Scientist: The target is a zinc-ribbon domain-containing protein from unclassified Lachnospiraceae.
Target sequence: MAFGAKKDNTSAEVKSIEASLKQVEDTQKRMVYQLGELFYESNKDNEGIDEIYKEKVDTIKKLEYNAKVWNNRKLKTQGLRMCDNCGNTLPYDSSFCNKCGYKLQPVSEELVII
Starting nanobody, numbered straight along the chain: QVQLVESGGGLVQPGGSLRLSCAASGSDIRLLTVGWYRQAPGEQRESVASMNIGGTTKYADSVKGRFTISRDNAKNTVALQMNSLKPEDTAVYYCHAKEREGLGYEHYWGQGTQVTVSS

A model of the two together, with the target as the first chain:
Amino acid sequence: MAFGAKKDNTSAEVKSIEASLKQVEDTQKRMVYQLGELFYESNKDNEGIDEIYKEKVDTIKKLEYNAKVWNNRKLKTQGLRMCDNCGNTLPYDSSFCNKCGYKLQPVSEELVII
Amino acid sequence: QVQLVESGGGLVQPGGSLRLSCAASGSDIRLLTVGWYRQAPGEQRESVASMNIGGTTKYADSVKGRFTISRDNAKNTVALQMNSLKPEDTAVYYCHAKEREGLGYEHYWGQGTQVTVSS
């Protein structure tokens, strides 16, 4: 009697279904994340949003600032900085951006508390 | 990947009007913060107008009431209507877009179109 053949079919079918479920779950997670990004970008300067969203928007702003500080620290160890006006990377001790002419300001160096 | 191409620049008399257009490719303009910058010779490139993905606009004080930014989602274009033009509006005008990427933004620039306001 070939008991293993039926069990193997069921196991392969289950694995195929699980792969399809995973794809659906991953797609849903991507859509929920994108919805949050769209809301943030549309509303980050909107003072009229509900307080429950305002708290998250404010936290994201602080995280973006801290990420900029960490990137500035990384660039500084490489002898570099970024122009705040056009995004050009240039020597750390530059006074002006050689791409857009912007007078460079001191890089942001201090993290904020979340 | 986002490419921006400006058009509509030219020579115009003071008090005249001009409409700049920016064709975007490589991304849906509805997902971008878009805007216009300008740069006169020897000066810094400065923001003129911007629109976020929610449609909120911002303008430089020097152009408020005279310039209007708009977008056409079907054509994937951004426009700048410039009315009551003055000699001080003479500059190269750049289309700008930014797209959220990870913890920051990617910035995209057009090559620029010349606007000259002169008698």
Every structure and binding effect we discuss is a model's prediction, not an experimental finding.

Scientist: The first variant is L103P, in the binder's CDR3. The starting design is the current lead, so how does the replacement compare with it?

Colleague: The predicted effect is negative. L103 rests its nonpolar side chain against the target's A67, on a helix. With P103 the model no longer finds a placement of the binder that it trusts, so there are no new contacts to read. Proline is also nonpolar, but it is smaller and restricts the backbone, which may not suit this loop. The starting design stays the current lead.

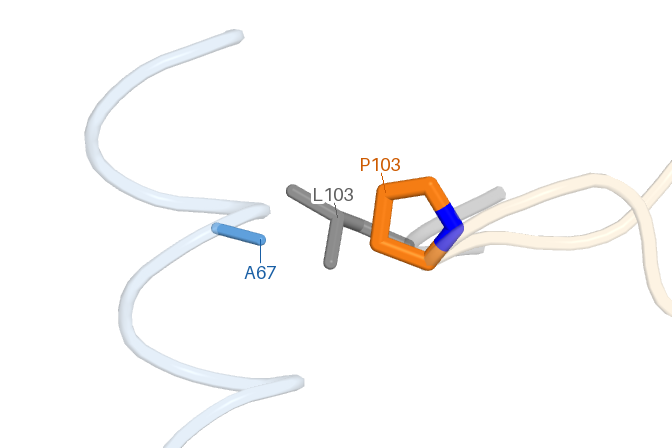
Close-up of L103P, with the old side chain gray, the new one orange and the target's A67 blue. Throughout, dashed lines are the polar contacts of just the one model drawn; the description keeps to bonds found in a majority of the models.

Scientist: Next is R100K, also in CDR3. It keeps the positive charge. Is that enough?

Colleague: Not here: the predicted effect is negative against the current lead. R100 forms salt bridges with the target's E37, E41 and E64 and lies against E37 and Y40. K100 leaves the model without a dependable pose. Lysine has the same charge but a smaller charged group, so it may be less able to serve several acids at once. R100 stays.

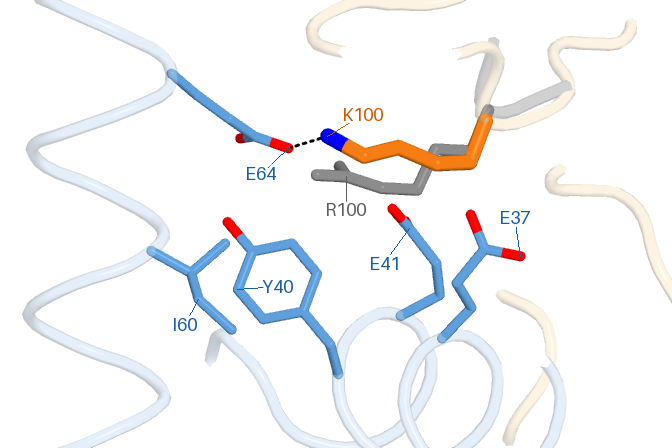
Close-up of R100K, with the target's E37, Y40, E41 and E64 among the residues drawn.

Scientist: What about Y105R? That puts a positive charge at another CDR3 position, with acids nearby on the target.

Colleague: This one also has a negative predicted effect. In the current lead, Y105 hydrogen-bonds to the target's E41 and K44 and rests on E41. R105 gives no pose the model is sure of. The acids might welcome arginine, but K44 carries the same charge, and the tyrosine's ring and hydroxyl are both gone. That loss probably matters more than the added charge. The lead is unchanged.

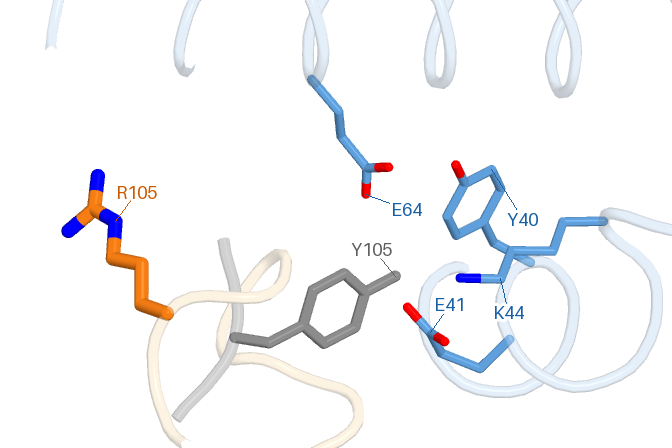
Close-up of Y105R, with the variant laid onto the earlier design's pose and the target's Y40, E41, K44 and E64 drawn.

Scientist: Then G54T, in CDR2. It adds a small polar side chain where there was none.

Colleague: The model predicts a negative effect. G54 only grazes the target's S42 in the current lead, so little contact is at stake, yet with T54 the binder's placement becomes uncertain. The contacts don't explain that. The extra bulk may be awkward where the chains run close, but that is a guess. G54 is kept.

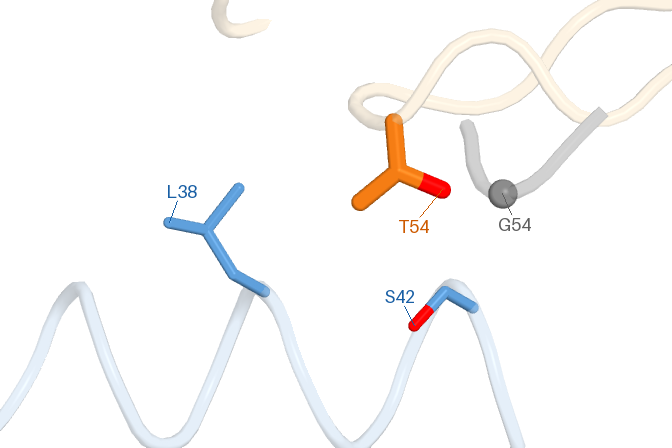
Close-up of G54T, with the target's L38 and S42 drawn.

Scientist: Back to position 105 with Y105F. This replacement keeps the ring and removes only the hydroxyl.

Colleague: Even so, the predicted effect is negative. Y105 hydrogen-bonds to the target's E41 and K44, and phenylalanine's side chain cannot form hydrogen bonds like these. F105 also leaves the model unsure where the binder sits. The likely reading is that the ring alone is not enough beside such polar neighbours. Y105 remains in the lead.

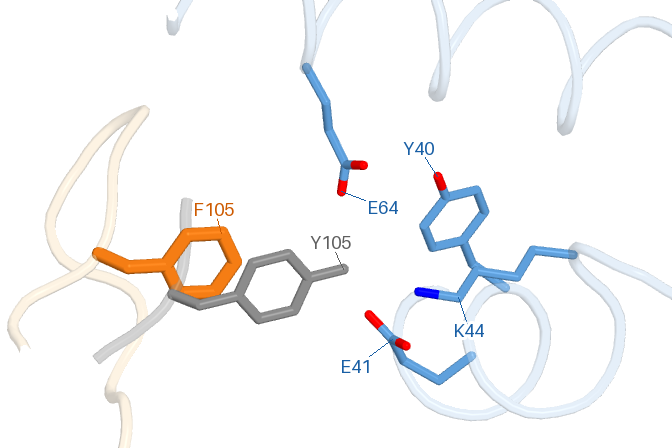
Close-up of Y105F, with the target's Y40, E41, K44 and E64 drawn.

Scientist: Now I53P, in CDR2. Does proline do any better in this loop?

Colleague: Yes, the predicted effect is positive, and I53P becomes the current lead. I53 lies against the target's L38 and E41, while P53 keeps only E41. Elsewhere, the binder's L31 now covers L38, and the W109 side chain hydrogen-bonds to the backbone of C86. On the other side of the ledger, R100 loses its salt bridge with E37. The contacts are mixed, so they don't fully account for the gain; a stiffer loop is one possible reason.

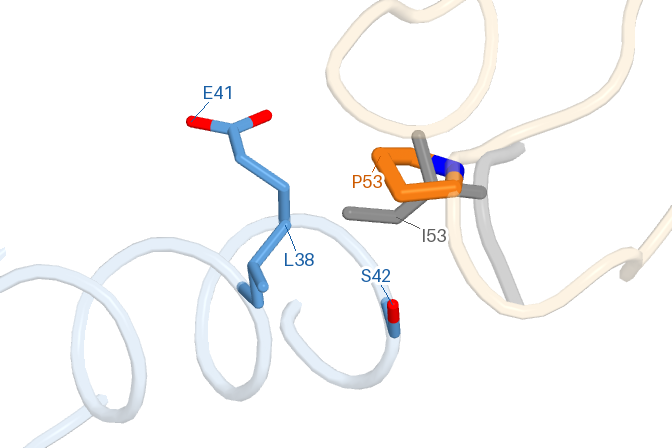
Close-up of I53P, with the target's L38, E41 and S42 drawn.

Scientist: With P53 in place, the next variant is N52G, right beside it. What happens when that side chain is removed?

Colleague: The predicted effect is negative against the new lead. N52 rests on the target's S42, and its side chain hydrogen-bonds to the backbone there. G52 has no side chain to do either, and it holds no lasting contact with the target. Q39 picks up contact with C100, but that doesn't make up for the loss. Giving up a polar anchor is the probable cause. N52 stays.

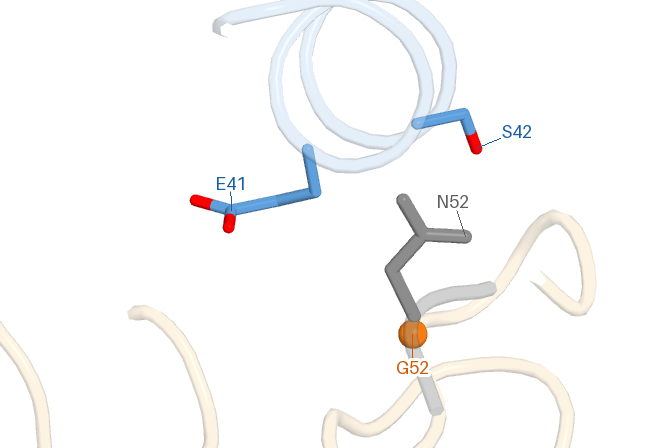
Close-up of N52G, with the target's E41 and S42 drawn.

Scientist: N52H keeps a polar side chain at the same place. Does that rescue it?

Colleague: No, a negative effect is predicted here too. H52 does hydrogen-bond, but to the backbone of the target's E41 rather than S42, and the contact with S42 is lost. The binder's Q39 gains contact with C100, and R100 regains its salt bridge with E37, yet the variant still falls behind the current lead. Histidine's larger ring probably fits less well here than compact asparagine. The lead carries on with N52.

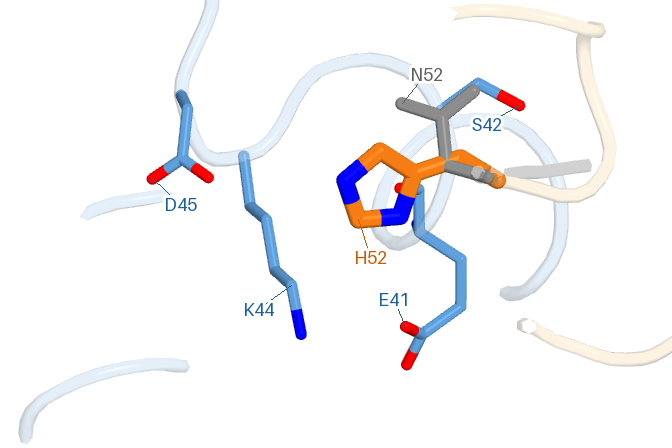
Close-up of N52H, with the target's E41, S42, K44 and D45 drawn.

Scientist: Next, P53D. It swaps the new proline for an acid.

Colleague: The predicted effect is strongly negative. P53 sits against the target's E41, and D53 leaves the model with no placement it can stand behind. An acid beside E41 puts two negative charges near each other, which is a plausible reason for the drop. P53 is retained.

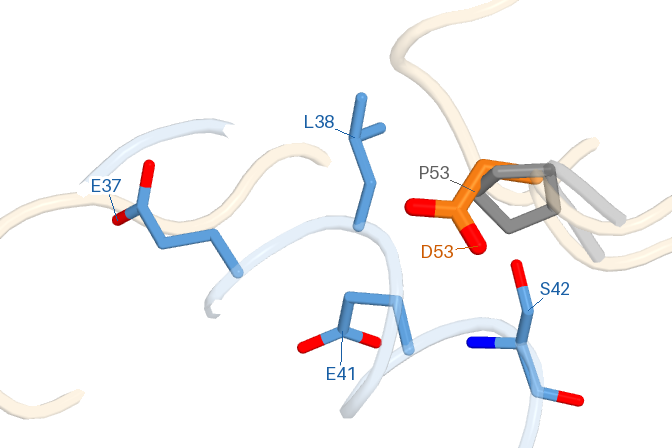
Close-up of P53D, with the variant laid onto the earlier design's pose and the target's E37, L38, E41 and S42 drawn.

Scientist: R100K comes up again, this time on the lead that carries P53. Is the answer the same?

Colleague: It differs: the predicted effect is neutral. R100 here has salt bridges with the target's E41 and E64 and touches E37 and Y40. K100 keeps only the salt bridge with E64, while the neighbouring Y105 gains contact with E64. Lysine's charge may be what keeps the variant level, though it reaches fewer partners than arginine. With no gain, the current lead keeps R100.

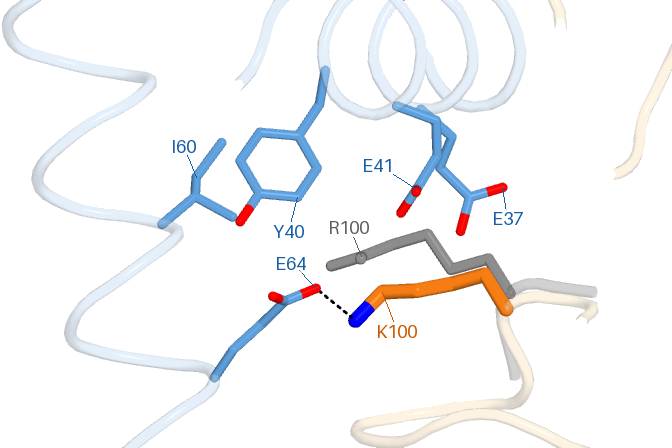
Close-up of R100K on the lead with P53, with the target's E37, Y40, E41 and E64 among the residues drawn.

Scientist: And L103I? It is about the same size and just as greasy, with the branch in a different place.

Colleague: No real change is predicted. L103 touches the target's A67; I103 touches A67 and also L63 and E64, and R100 recovers its salt bridge with E37. Those extra contacts don't turn into a predicted gain. The two side chains are so alike in size and polarity that a level result is unsurprising. L103 stays in the lead.

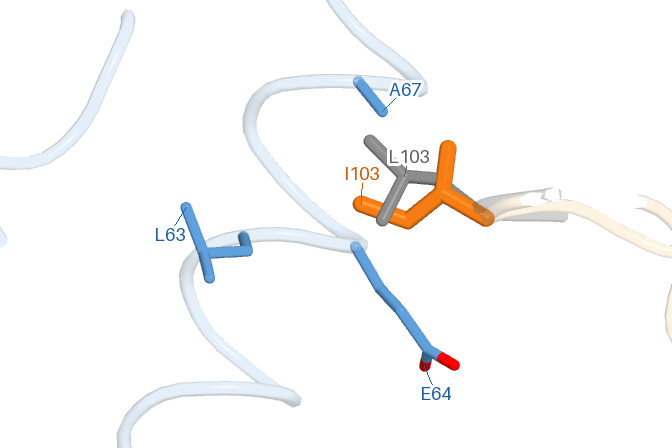
Close-up of L103I, with the target's L63, E64 and A67 drawn.

Scientist: P53K is the next variant. Lysine carries the opposite charge to E41, so could it succeed where aspartate doesn't?

Colleague: It doesn't: the predicted effect is again strongly negative, and the model loses its confident placement. Since both charges fail, repulsion from E41 can't be the whole story. More likely, the site favours proline's compact, nonpolar ring over a charged chain of either sign. P53 holds its place.

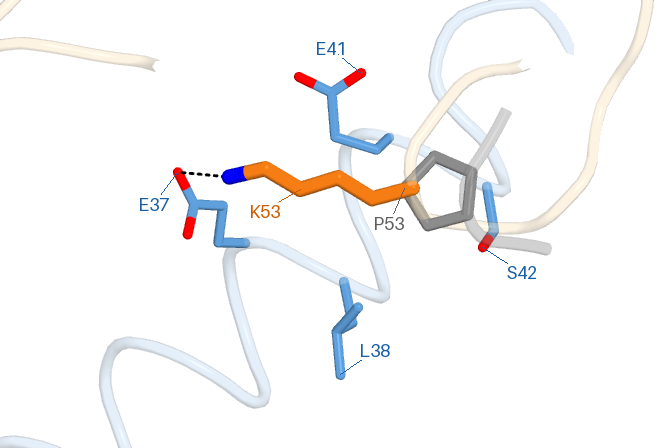
Close-up of P53K, with the target's E37, L38, E41 and S42 drawn.

Scientist: Now G104L, in CDR3. It puts a sizeable nonpolar side chain where there was none.

Colleague: The predicted effect is positive, so G104L joins I53P in the current lead. G104 has no lasting contact with the target, while L104 lies against A67 and N71 on the helix. Around it, Q39 gains contact with C100, R100 regains its salt bridge with E37, and Y105 reaches E64. The simplest reading is that leucine covers helix surface that glycine leaves bare.

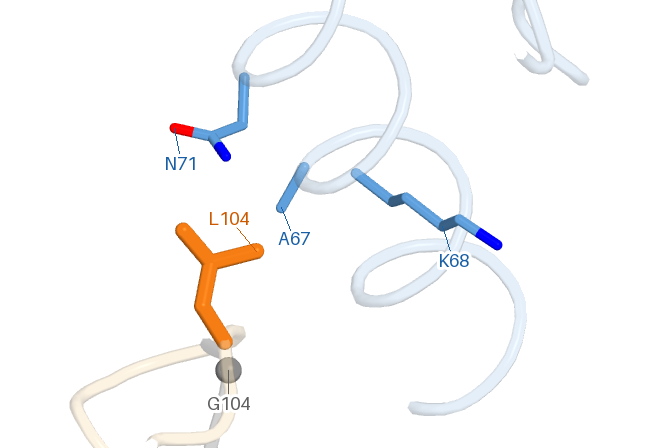
Close-up of G104L, with the target's A67, K68 and N71 drawn.

Scientist: L103P returns, now next to L104. Does the new neighbour help it?

Colleague: No, the predicted effect is strongly negative. L103 rests on the target's L63 and A67 in this lead. P103 does find contacts, with A67, K68 and N71, but N52 loses its hydrogen bond to the backbone of S42, and W109 loses its contact with K99. Proline probably disturbs how the loop sits, since contact at position 103 itself isn't lacking. L103 is kept.

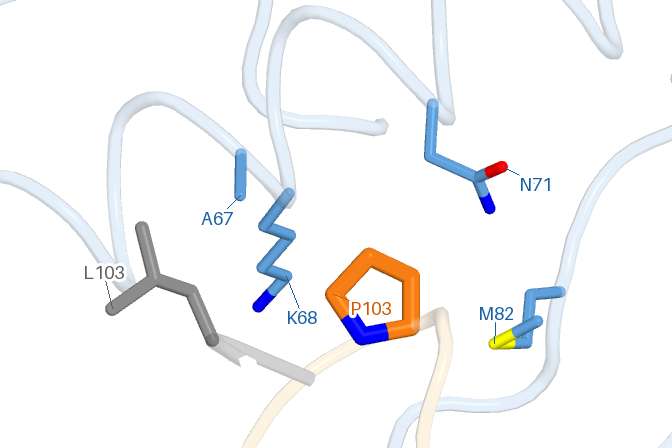
Close-up of L103P beside L104, with the old binder laid onto the new pose and the target's A67, K68 and N71 among the residues drawn.

Scientist: What does L32F do, in CDR1?

Colleague: The predicted effect is negative. Neither L32 nor F32 has a lasting contact with the target, so any influence is indirect. The one change seen is that P53 no longer touches L38. The larger aromatic ring may shift the neighbouring loops a little, but the contacts can't confirm it. The current lead keeps L32.

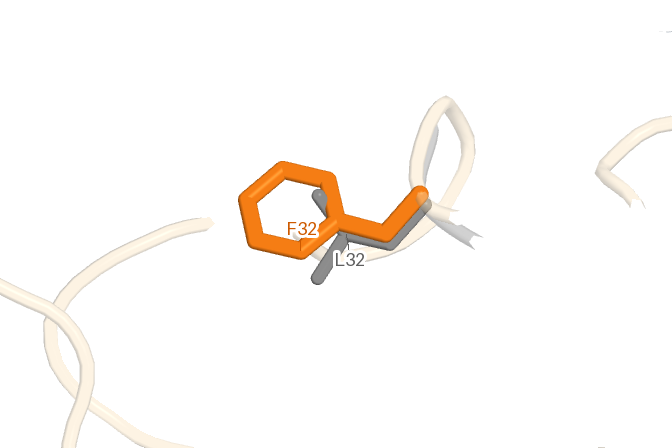
Close-up of L32F, where no target residue is close enough to be drawn.

Scientist: And R30S, also in CDR1? It removes a positive charge.

Colleague: The predicted effect is neutral. Both R30 and S30 do no more than brush the target's L38. With so little contact, the charge seems to have nothing to work on. R30 stays in the lead.

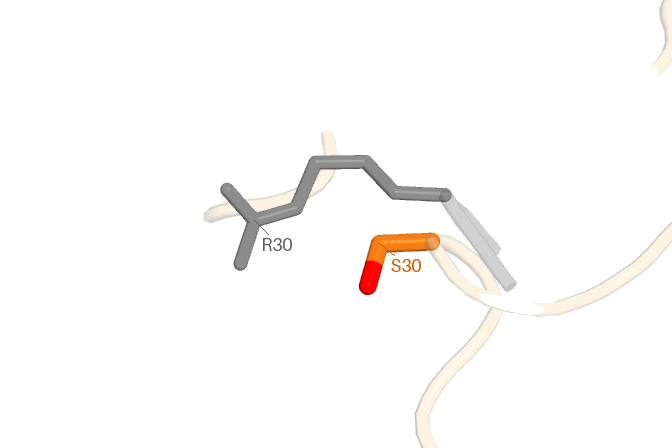
Close-up of R30S, where no target residue is close enough to be drawn.

Scientist: E101K reverses a charge in CDR3, close to the busy residues. Does that matter?

Colleague: Hardly: the variant is predicted to be level with the current lead. Neither E101 nor K101 holds a contact with the target, so the side chain probably points away from the interface. E101 remains.

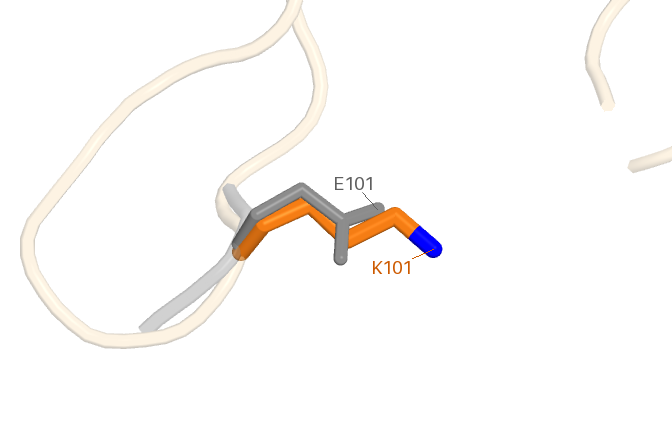
Close-up of E101K, where no target residue is close enough to be drawn.

Scientist: Then R30K, which keeps the charge that R30S removes.

Colleague: Again, no predicted effect to speak of. R30 touches L38 only lightly, and K30 has no lasting contact at all. Together with serine's result, this suggests that charge at position 30 counts for little. The lead is unchanged.

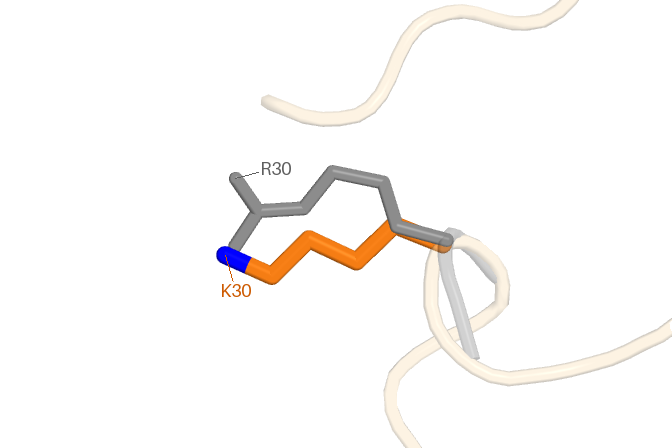
Close-up of R30K, where no target residue is close enough to be drawn.

Scientist: Y105W puts a larger aromatic ring at position 105. How does it fare?

Colleague: The predicted effect is strongly negative. In the current lead, Y105 hydrogen-bonds to the target's E41, K44 and E64 and rests on both acids. W105 keeps only its contact with E41. R100 gains contact with E64, but N52 loses its hydrogen bond to the backbone of S42. Tryptophan is bulkier and lacks the hydroxyl, which probably explains the loss. Y105 stays.

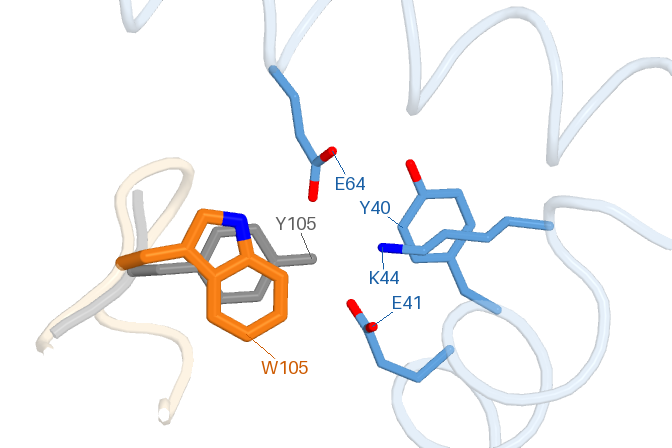
Close-up of Y105W, with the target's Y40, E41, K44 and E64 drawn.

Scientist: Which design comes out best overall?

Colleague: The one carrying I53P and G104L. Its predicted effect is strongly positive against the starting design, though the model is only moderately confident in the interface.
Best design: QVQLVESGGGLVQPGGSLRLSCAASGSDIRLLTVGWYRQAPGEQRESVASMNPGGTTKYADSVKGRFTISRDNAKNTVALQMNSLKPEDTAVYYCHAKEREGLLYEHYWGQGTQVTVSS

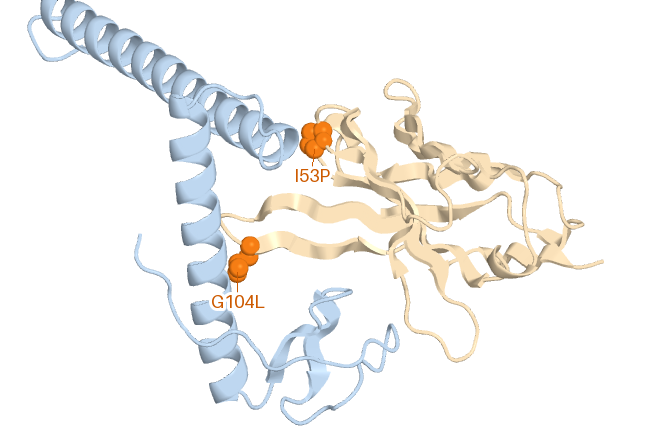
The whole final complex, with the target pale blue, the binder pale orange and the side chains that differ from the start shown as orange spheres.

Scientist: So what does this target want from a binder?

Colleague: The predictions favor a CDR3 that combines charge, hydrogen bonding and greasy contact along the target's helices. Position 100 needs a positive charge facing E37, E41 and E64. Arginine is the safer choice, since lysine falls behind in the starting design and only draws level later. Position 105 wants tyrosine: arginine, phenylalanine and tryptophan all do worse, and all lack its hydroxyl.

Scientist: And the greasy part?

Colleague: Positions 103 and 104 cover the helix around A67. Leucine or isoleucine serves at 103, while proline is best avoided. Leucine is favored over glycine at 104.

Scientist: What about CDR2?

Colleague: Proline is favored at 53, and charge of either sign is to be avoided there. Position 52 wants asparagine, which reaches the backbone around S42; glycine and histidine both do worse. Glycine looks better than threonine at 54, although the reason is unclear. In CDR1, leucine is preferred to phenylalanine at 32, while position 30 is tolerant, as is 101 in CDR3.

Scientist: Does anything remain untested?

Colleague: Yes. Q39, Q44, R45 and W109 in the framework contact the target's loops around C86 and C100, and K58 pairs with D45. These contacts look worth keeping, but no variant probes them. K98 sits near the target's K44 with the same charge, a possible weak spot that is also unexplored.